# How an antibody Fv grips an acidic, helical surface

The starting design is an antibody Fv lying across several helices and a connecting loop of its target, a zinc/iron-chelating domain-containing protein from Gloeocapsopsis. All structures and binding outcomes here come from computational prediction, not measurement.

Target: MATWHCVKQCGACCNLDPADRPDIEDYLSPAELELYFSMVGENGWCINYDRVTRECRIYPDRPRFCRVEPAIFQEMYSIFPEELNDFAIECCQQQISGVYGDRSLEMLRFEQATKD

Starting design: VH: QVQLQESGGGLVQPRGSLKLSCAASGFRISTLPMNWVRQAPGKGLEWVARIETKKMSYATYYADSVRDRFTISRDDSQSMLYLQMNNLKTEDTGIYYCVRFWPRDNGDYWGQGTTLTVSS VL: DIQLTQSPSSLAVSAGEKVTMNCKSSQNLLLSEDGKNYLAWYRQKPGQSPKLLIYWASTRASGVPDRFTGSGSGTDFTLTISSVQAEDLAVYYCKQYLSIYTFGGGTKLEIK

This is the structural model for those sequences.
């Protein structure tokens, strides 16, 4: 059984490269989409991503679309609360694979951290 | 302009089969789960089936009343949703709606419905 | 399995009157993790497809007149129409979306 949680110092979710998210406008309101694009920095990395700590500088105050919460995911993806755990694990694995690769240290750490 | 258009309804004998189609336009069907909802004559709304996106491996869910008789499927490249209905019963008679449920502003999309009549 | 029971099954009022109708859930629809009630209200006018009025129990969808108000929490929810108009002739349904979907049986509103 796997249980999702945010792995500290992973950083994958802070890569916002629009080329990797051609469908993003389908999930975000116009205001959220404007905010999303304003956050995209060098090489797709969020302007709030700290390269030294590998963490989000504004983690407690993240926009809705950066949070893993039941109502937010219902509003973004139309998924139920009981689906959230598996959906979040799948999203993170896909994101880590795209950013760091399937055999990366980041993937190993994520899989180890979610294993129970 | 967003539109969901159902087709394929008609008159069918009990134990017969019929396939409903739903064509989506004005939005990308592939990004969200899709549903069928039905309404028997003079009765309330009943959710029938849901199909997830590719990200959730196209997982399917069915109301108990139709499980093992109905099959929901999607073709994202053609923006189509389908409902294959087998071993039809008279209680399956009703209007069938293609629906995207999304609890946000301007989120829900409903078709106009197609009518299925199951009668001897 | 979450059951929704609506009451009354039908009612008739004069234009301009206040109407309340109820939806009771067999299970708590308030999720403690986010503080949200997973309950929506729909209006179905004669010959038309249902239309979303209220989601998250009390949030009005765009284009829905402010005479429509959703309230309640947990297992007991209310839809109120503060001053009924002729176009409000319809059947009203509640729907839960916490676990799959369940619709209530509907409340038919008639105008005298």
């Amino acid at each position: 059984m796997a249980t999702w949680h945010c792995v500290k110092q992973c950083g994958a979710c802070c890569n916002l490269d629009p080329a990797d998210r051609p469908d993003i406008e389908d999930y975000l309101s116009p205001a959220e989409l404007e905010l999303y694009f304003s956050m995209v920095g060098e090489n797709g990395w969020c302007i709030n991503y700290d390269r030294v700590t590998r963490e989000c500088r504004i983690y407690p105050d993240r926009p809705r679309f950066c949070r893993v919460e039941p109502a937010i995911f219902q509003e973004m993806y139309s998924i139920f609360p009981e689906e959230l755990n598996d959906f979040a694990i799948e999203c993170c694995q896909q994101q880590i694979s795209g950013v760091y690769g399937d055999r990366s240290l980041e993937m190993l750490r994520f899989e180890q951290a979610t294993k129970d | 302009q967003v539109q969901l258009q159902e087709s394929g309804g008609g008159l069918v004998q009990p134990r017969g089969s019929l396939k409903l189609s739903c064509a989506a336009s004005g939005f990308r069907i592939s990004t969200l789960p899709m549903n069928w909802v039905r309404q028997a004559p003079g009765k309330g709304l009943e959710w029938v089936a849901r199909i997830e996106t590719k990200k959730m491996s196209y997982a399917t869910y069915y109301a108990d009343s139709v499980r093992d008789r109905f099959t929901i499927s999607r073709d994202d490249s053609q923006s189509m949703l389908y409902l294959q209905m087998n071993n039809l019963k008279t209680e399956d008679t009703g209007i069938y709606y293609c629906v995207r449920f999304w609890p946000r502003d301007n989120g829900d999309y409903w078709g106009q419905g197609t009518t299925l009549t199951v009668s001897s | 399995d979450i059951q929704l029971t609506q009451s009354p099954s039908s009612l008739a009022v004069s234009a301009g009157e206040k109407v309340t109708m109820n939806c009771k859930s067999s299970q708590n629809l308030l999720l403690s993790e986010d503080g949200k009630n997973y309950l929506a209200w729909y209006r179905q006018k004669p010959g038309q497809s249902p239309k979303l009025l209220i989601y998250w129990a009390s949030t009005r969808a765009s284009g829905v007149p402010d005479r429509f108000t959703g309230s309640g929490s947990g297992t007991d929810f209310t839809l109120t129409i503060s001053s009924v108009q002729a176009e409000d002739l319809a059947v009203y349904y509640c729907k839960q979306y916490l676990s799959i979907y369940t619709f209530g049986g509907g409340t038919k509103l008639e105008i005298k």

Numbering is sequential along each chain. Binder residues are marked VH or VL, and unmarked ones belong to the target. CDR-H1 lies against Asp23, Asp26 and Tyr27, CDR-H2 follows the helix carrying Glu83 and Phe87, and CDR-H3 meets the stretch from Gln74 to Ser78. VL covers Pro70, Ala71, Phe80 and Pro81. Each step is compared with the parent, the best design up to that point.

## The rim and the loop around Phe80

Step 1 is VH Asn106Asp/VL Leu30Phe, at positions with no consistent target contact. Predicted affinity holds steady, and the parent stays. Neither new side chain engages the target, which probably explains why the added charge and bulk matter so little.

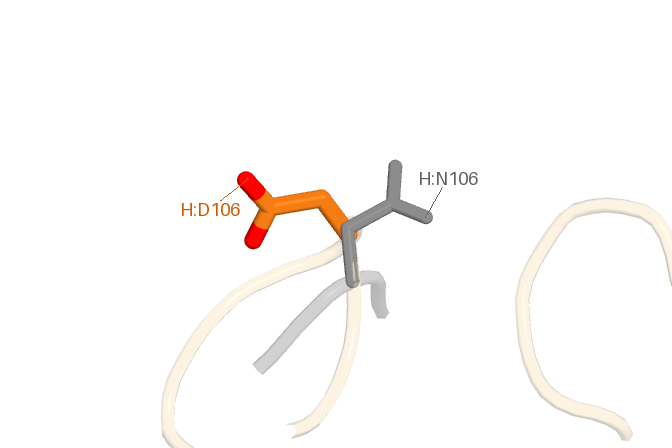
VH Asn106Asp, with the old side chain in gray and the new in orange; target residues would be blue, but none is near enough to draw. Here and below, any dashes link polar atoms that lie close in one sampled model; the discussion ignores those that don't recur across predictions.

Step 2 is VH Lys55Val/VL Tyr101Asn. The lysine lies against Phe87, Glu90 and Cys91 and hydrogen-bonds to Gln94, while the tyrosine rests on Phe80. The variant's predicted affinity increases, making it the new parent. The valine keeps only Phe87 and Glu90, the asparagine still meets Phe80, and VH Met56 gains Asp86. These contacts don't explain the gain, and neither replacement can be credited alone.

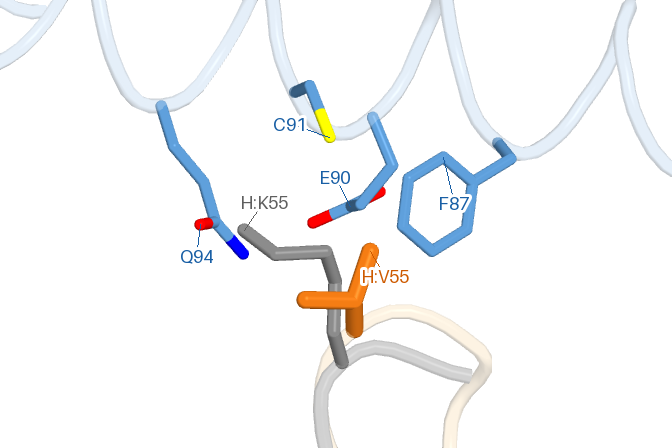
VH Lys55Val with target Phe87, Glu90, Cys91 and Gln94.

Step 3, VH Pro33Leu/VH Phe101Tyr, changes a proline that sits against Ser78 and a phenylalanine whose backbone hydrogen-bonds to it. The target is expected to find this a looser partner, so the pair is dropped. Both contacts survive and the leucine adds Ile79, but VH Leu32 leaves Tyr77 and VH Trp102 loses its bond to the Glu75 backbone. Extra bulk, or the loss of proline's rigidity, may disturb the neighbors.

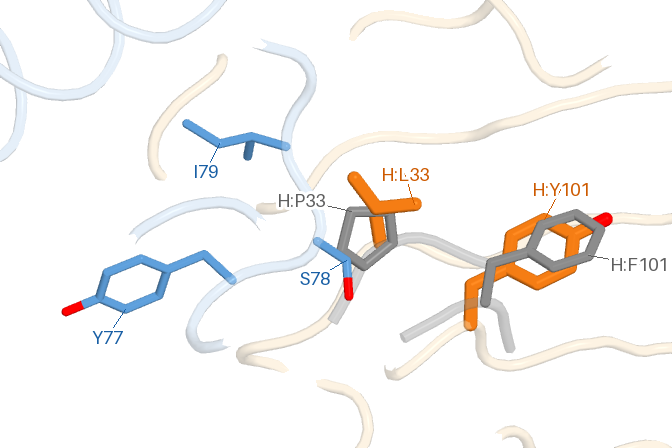
VH Pro33Leu/VH Phe101Tyr with target Tyr77, Ser78 and Ile79.

Step 4 is VL Ile100Leu, where the isoleucine only grazes Phe80 and Glu82. Computed affinity is about the same, and the parent is kept. The leucine just brushes Phe80, as might be expected from swapping isomers at a marginal contact.

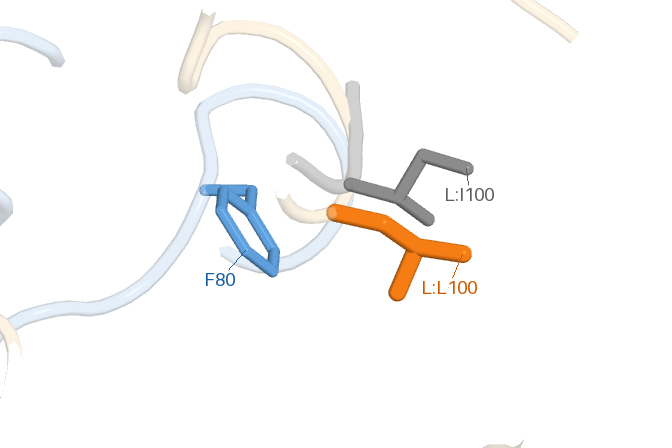
VL Ile100Leu with target Phe80.

## CDR-H2 and Glu83

Step 5 is VH Arg50Lys/VL Leu31Met. The arginine hydrogen-bonds to the Ser78 backbone, leans on Phe80 and forms a salt bridge with Glu83; the leucine covers Pro70 and Pro81. Predicted affinity decreases, and both are discarded. The new residues keep those contacts, yet in CDR-L3, VL Tyr97 loses its bond to Gln74, VL Leu98 leaves Pro81 and VL Ser99 releases Glu82. That loosening may be the cost, though either replacement could cause it.

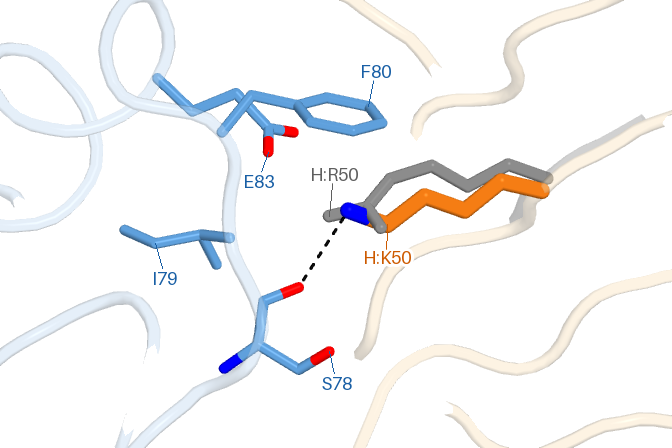
VH Arg50Lys with target Ser78, Ile79, Phe80 and Glu83.

Step 6 is VH Glu52Gln. The glutamate sits close to Glu83, another negative charge. The target is predicted to find this variant a tighter partner, and it becomes the parent. The glutamine hydrogen-bonds to Glu83, and VH Tyr61 regains its own bond there. This replacement comes alone, so the credit is clear. The likely reason is that an amide of nearly the same shape removes the repulsion and supplies a hydrogen-bond donor.

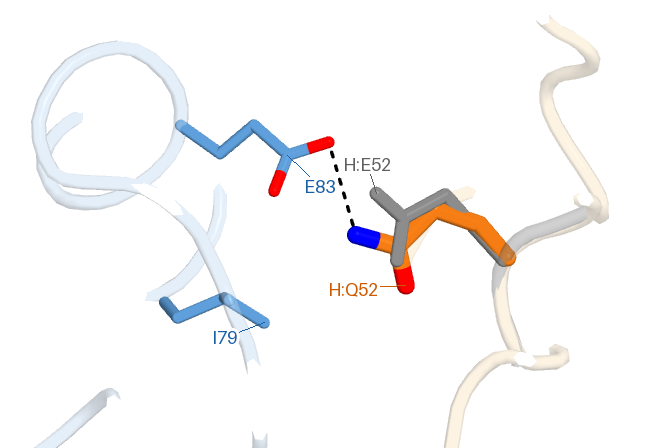
VH Glu52Gln with target Ile79 and Glu83.

## CDR-H3 and CDR-H1, from Glu75 to Asp26

Step 7 is VH Pro103Leu/VL Leu30Phe. The proline lies against Gln74, and the VL leucine has no lasting contact. Modelled affinity holds steady, so neither is carried forward. The new leucine moves to Glu75, while the phenylalanine finds no partner. VH Arg104 gains a salt bridge to Glu32, but VH Trp102 trades its packing on Glu75, Met76 and Ser78 for contact with Asp26 and a bond to the Met76 backbone. Gains and losses may cancel.

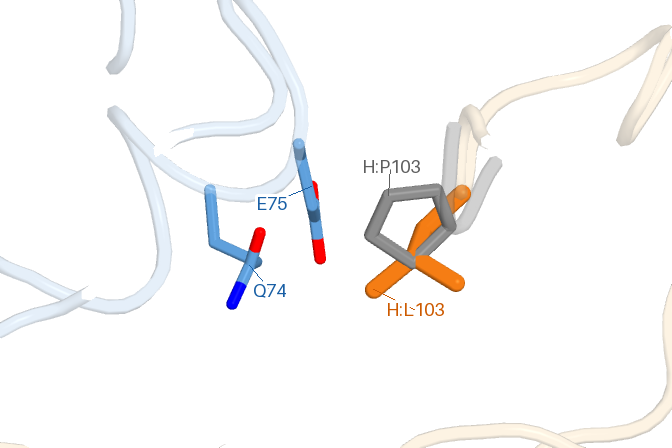
VH Pro103Leu with target Gln74 and Glu75.

Step 8, VH Pro103Leu/VL Ala61Leu, replaces the same proline beside Gln74 along with an alanine that is clear of the target. Predicted affinity is maintained, and the parent stands. VL Leu61 makes no steady contact, and CDR-H3 rearranges much as before, suggesting that their shared replacement drives the shift.

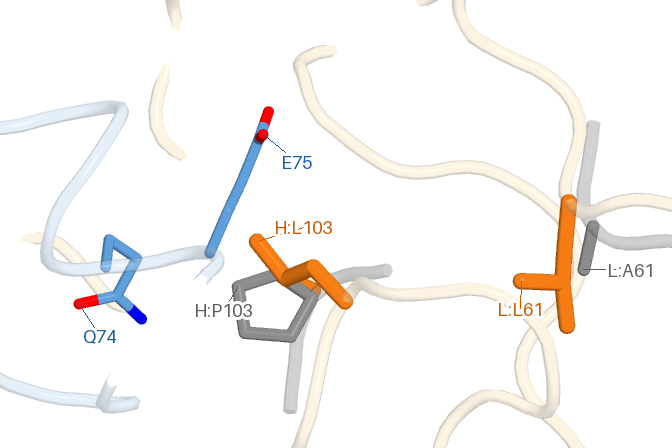
VH Pro103Leu/VL Ala61Leu with target Gln74 and Glu75.

Step 9 is VH Arg28His. In the parent, the arginine touches Asp23 and forms a salt bridge with Asp26. The target should find this an essentially unchanged partner, according to the prediction, so arginine stays. Histidine rests against Asp26 and hydrogen-bonds to it, so a polar donor seems sufficient here.

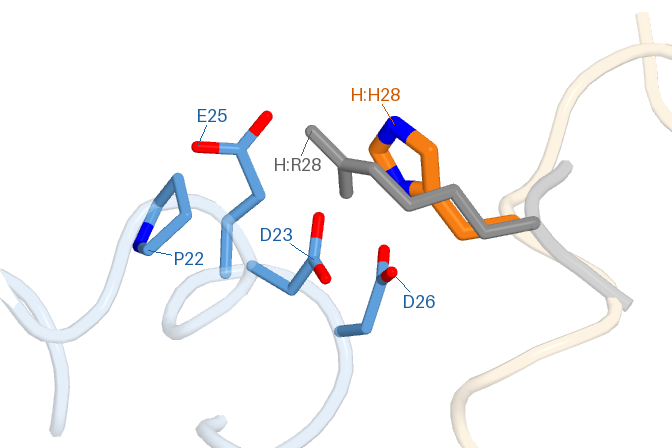
VH Arg28His with target Pro22, Asp23, Glu25 and Asp26.

## CDR-L3 and its neighbors across the site

Step 10 is VH Met56Lys/VL Ser99Tyr. The methionine lies on Asp86 and Phe87, and the serine hydrogen-bonds to Glu82. Predicted affinity declines, and the pair is set aside. The lysine touches only Phe87, forming no salt bridge despite the nearby acids, while the tyrosine presses against Glu82 without the bond. Either a poorer hydrophobic fit or the lost hydrogen bond could be responsible.

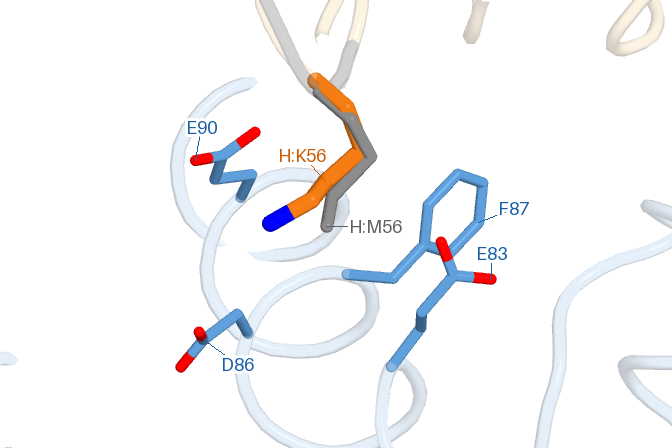
VH Met56Lys with target Glu83, Asp86, Phe87 and Glu90.

Step 11 is VH Arg104Ala/VL Tyr97Arg. The VH arginine hydrogen-bonds to the Tyr27 and Glu75 backbones; the tyrosine lies against Gln74 and bonds to it through its own backbone. Computed affinity is maintained, leaving the parent in place. The alanine merely touches Glu75, while VL Arg97 keeps the Gln74 contacts and adds a bond to Ser78, perhaps offsetting the loss.

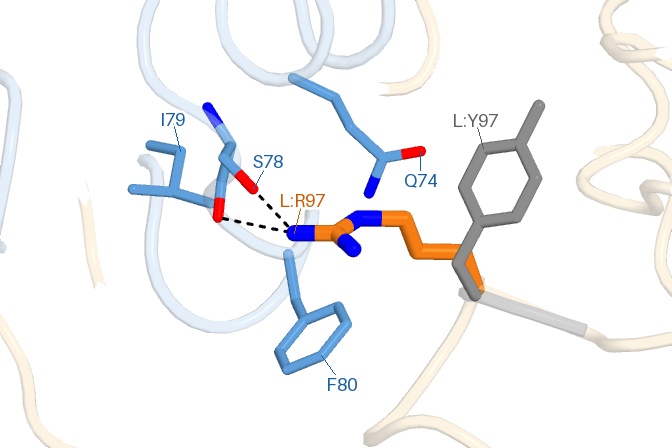
VL Tyr97Arg with target Gln74, Ser78, Ile79 and Phe80.

Step 12 is VH Arg50Ile/VL Leu98Tyr, replacing the arginine that contacts Ser78, Phe80 and Glu83 and a leucine resting on Pro81. The target is expected to find this an about equal partner, and the parent is retained. The isoleucine keeps only Phe80, and the tyrosine skims Phe80 and Pro81. The salt bridge thus looks dispensable in this parent. That casts some suspicion on VL Leu31Met in step 5, although VH Glu52 was still present then.

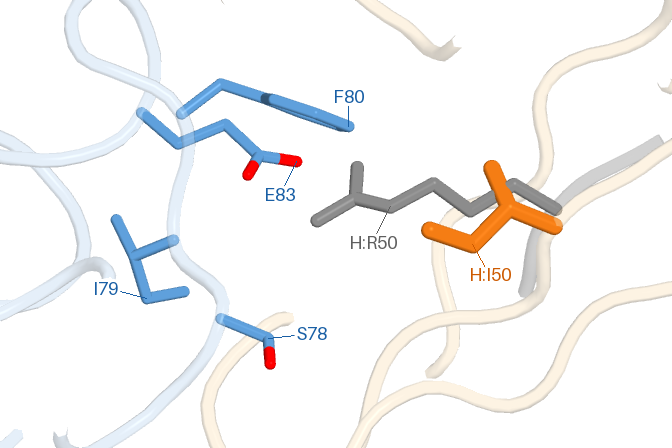
VH Arg50Ile with target Ser78, Ile79, Phe80 and Glu83.

## The aromatic contacts of VL and CDR-H3

Step 13 is VL Tyr38Pro/VL Asn101Phe. The tyrosine hydrogen-bonds to the Ala71 backbone and lies against Gln74 and Pro81, while the asparagine meets Phe80. Predicted affinity holds steady, so nothing is adopted. The proline hardly reaches Gln74, and the phenylalanine sits on Phe80. The contacts don't explain why losing so much costs so little.

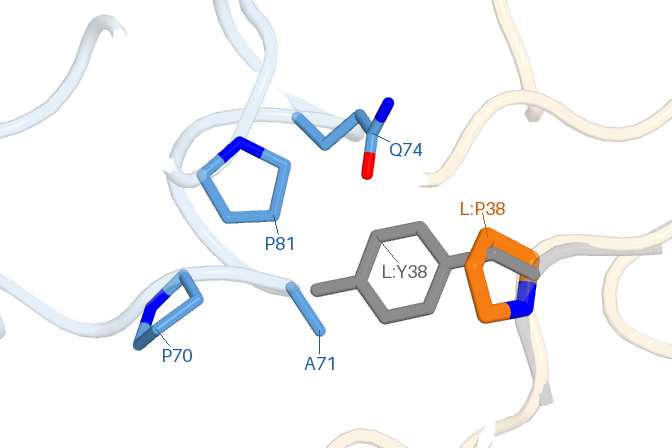
VL Tyr38Pro with target Pro70, Ala71, Gln74 and Pro81.

Step 14 is VH Val55Lys/VH Trp102Arg. The valine touches Phe87 and Glu90; the tryptophan lies against Glu75, Met76 and Ser78 and bonds to the Glu75 backbone. Predicted affinity increases, and both are kept. The restored lysine regains Cys91 and Gln94, and the arginine hydrogen-bonds to the backbones of Asp26, Glu75 and Met76, while VH Arg104 lets go of Glu75. A guanidinium group plausibly suits these clustered carbonyls in acidic surroundings, but the lysine may contribute too.

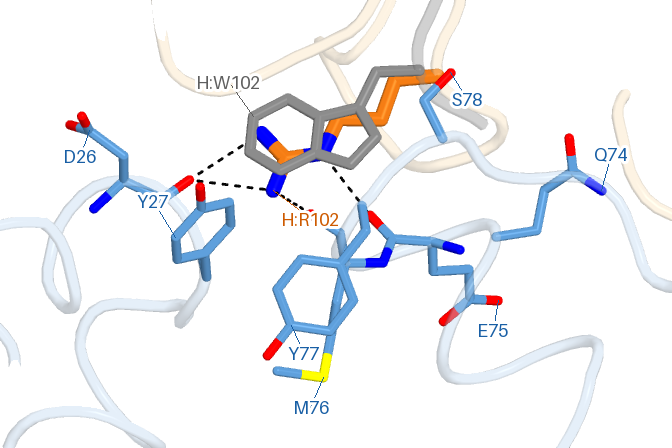
VH Trp102Arg with target Asp26, Tyr27, Gln74, Glu75, Met76, Tyr77 and Ser78.

## The whole interface

The step 14 design is the best overall, predicted to bind far better than the start, with a confidently modelled interface. Its net replacements are VH Glu52Gln/VH Trp102Arg/VL Tyr101Asn.

Final design: VH: QVQLQESGGGLVQPRGSLKLSCAASGFRISTLPMNWVRQAPGKGLEWVARIQTKKMSYATYYADSVRDRFTISRDDSQSMLYLQMNNLKTEDTGIYYCVRFRPRDNGDYWGQGTTLTVSS VL: DIQLTQSPSSLAVSAGEKVTMNCKSSQNLLLSEDGKNYLAWYRQKPGQSPKLLIYWASTRASGVPDRFTGSGSGTDFTLTISSVQAEDLAVYYCKQYLSINTFGGGTKLEIK

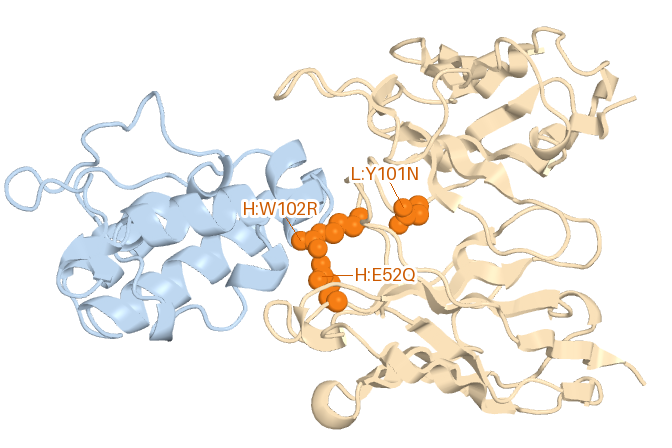
The final complex, with the target in pale blue, the binder in pale orange and side chains that differ from the start as orange spheres.

## What the target wants

The predictions most clearly favor a neutral hydrogen-bond donor at VH 52, facing Glu83, over an acid. They also favor arginine at VH 102, among the backbone carbonyls of Asp26, Glu75 and Met76, together with lysine at VH 55 along the Phe87 helix. Asparagine at VL 101 suits the best design, though phenylalanine is tolerated in one pairing.

The best model also uses VH Pro33 and VH Phe101 at Ser78, VH Met56 on Phe87, VL Leu31 on Pro70 and Pro81, and the small hydroxyl of VL Ser99 at Glu82. Each was replaced only in a pair predicted to bind worse, so keeping them is the cautious choice. The salt bridges from VH 28 and VH 50 appear replaceable.

On these predictions, avoid negative charge beside Glu83, be wary of added bulk around Ser78, and expect little from positions that scarcely reach the target. Positive charge is no general remedy on this acidic surface: it seems useful only where the side chain can reach an acceptor.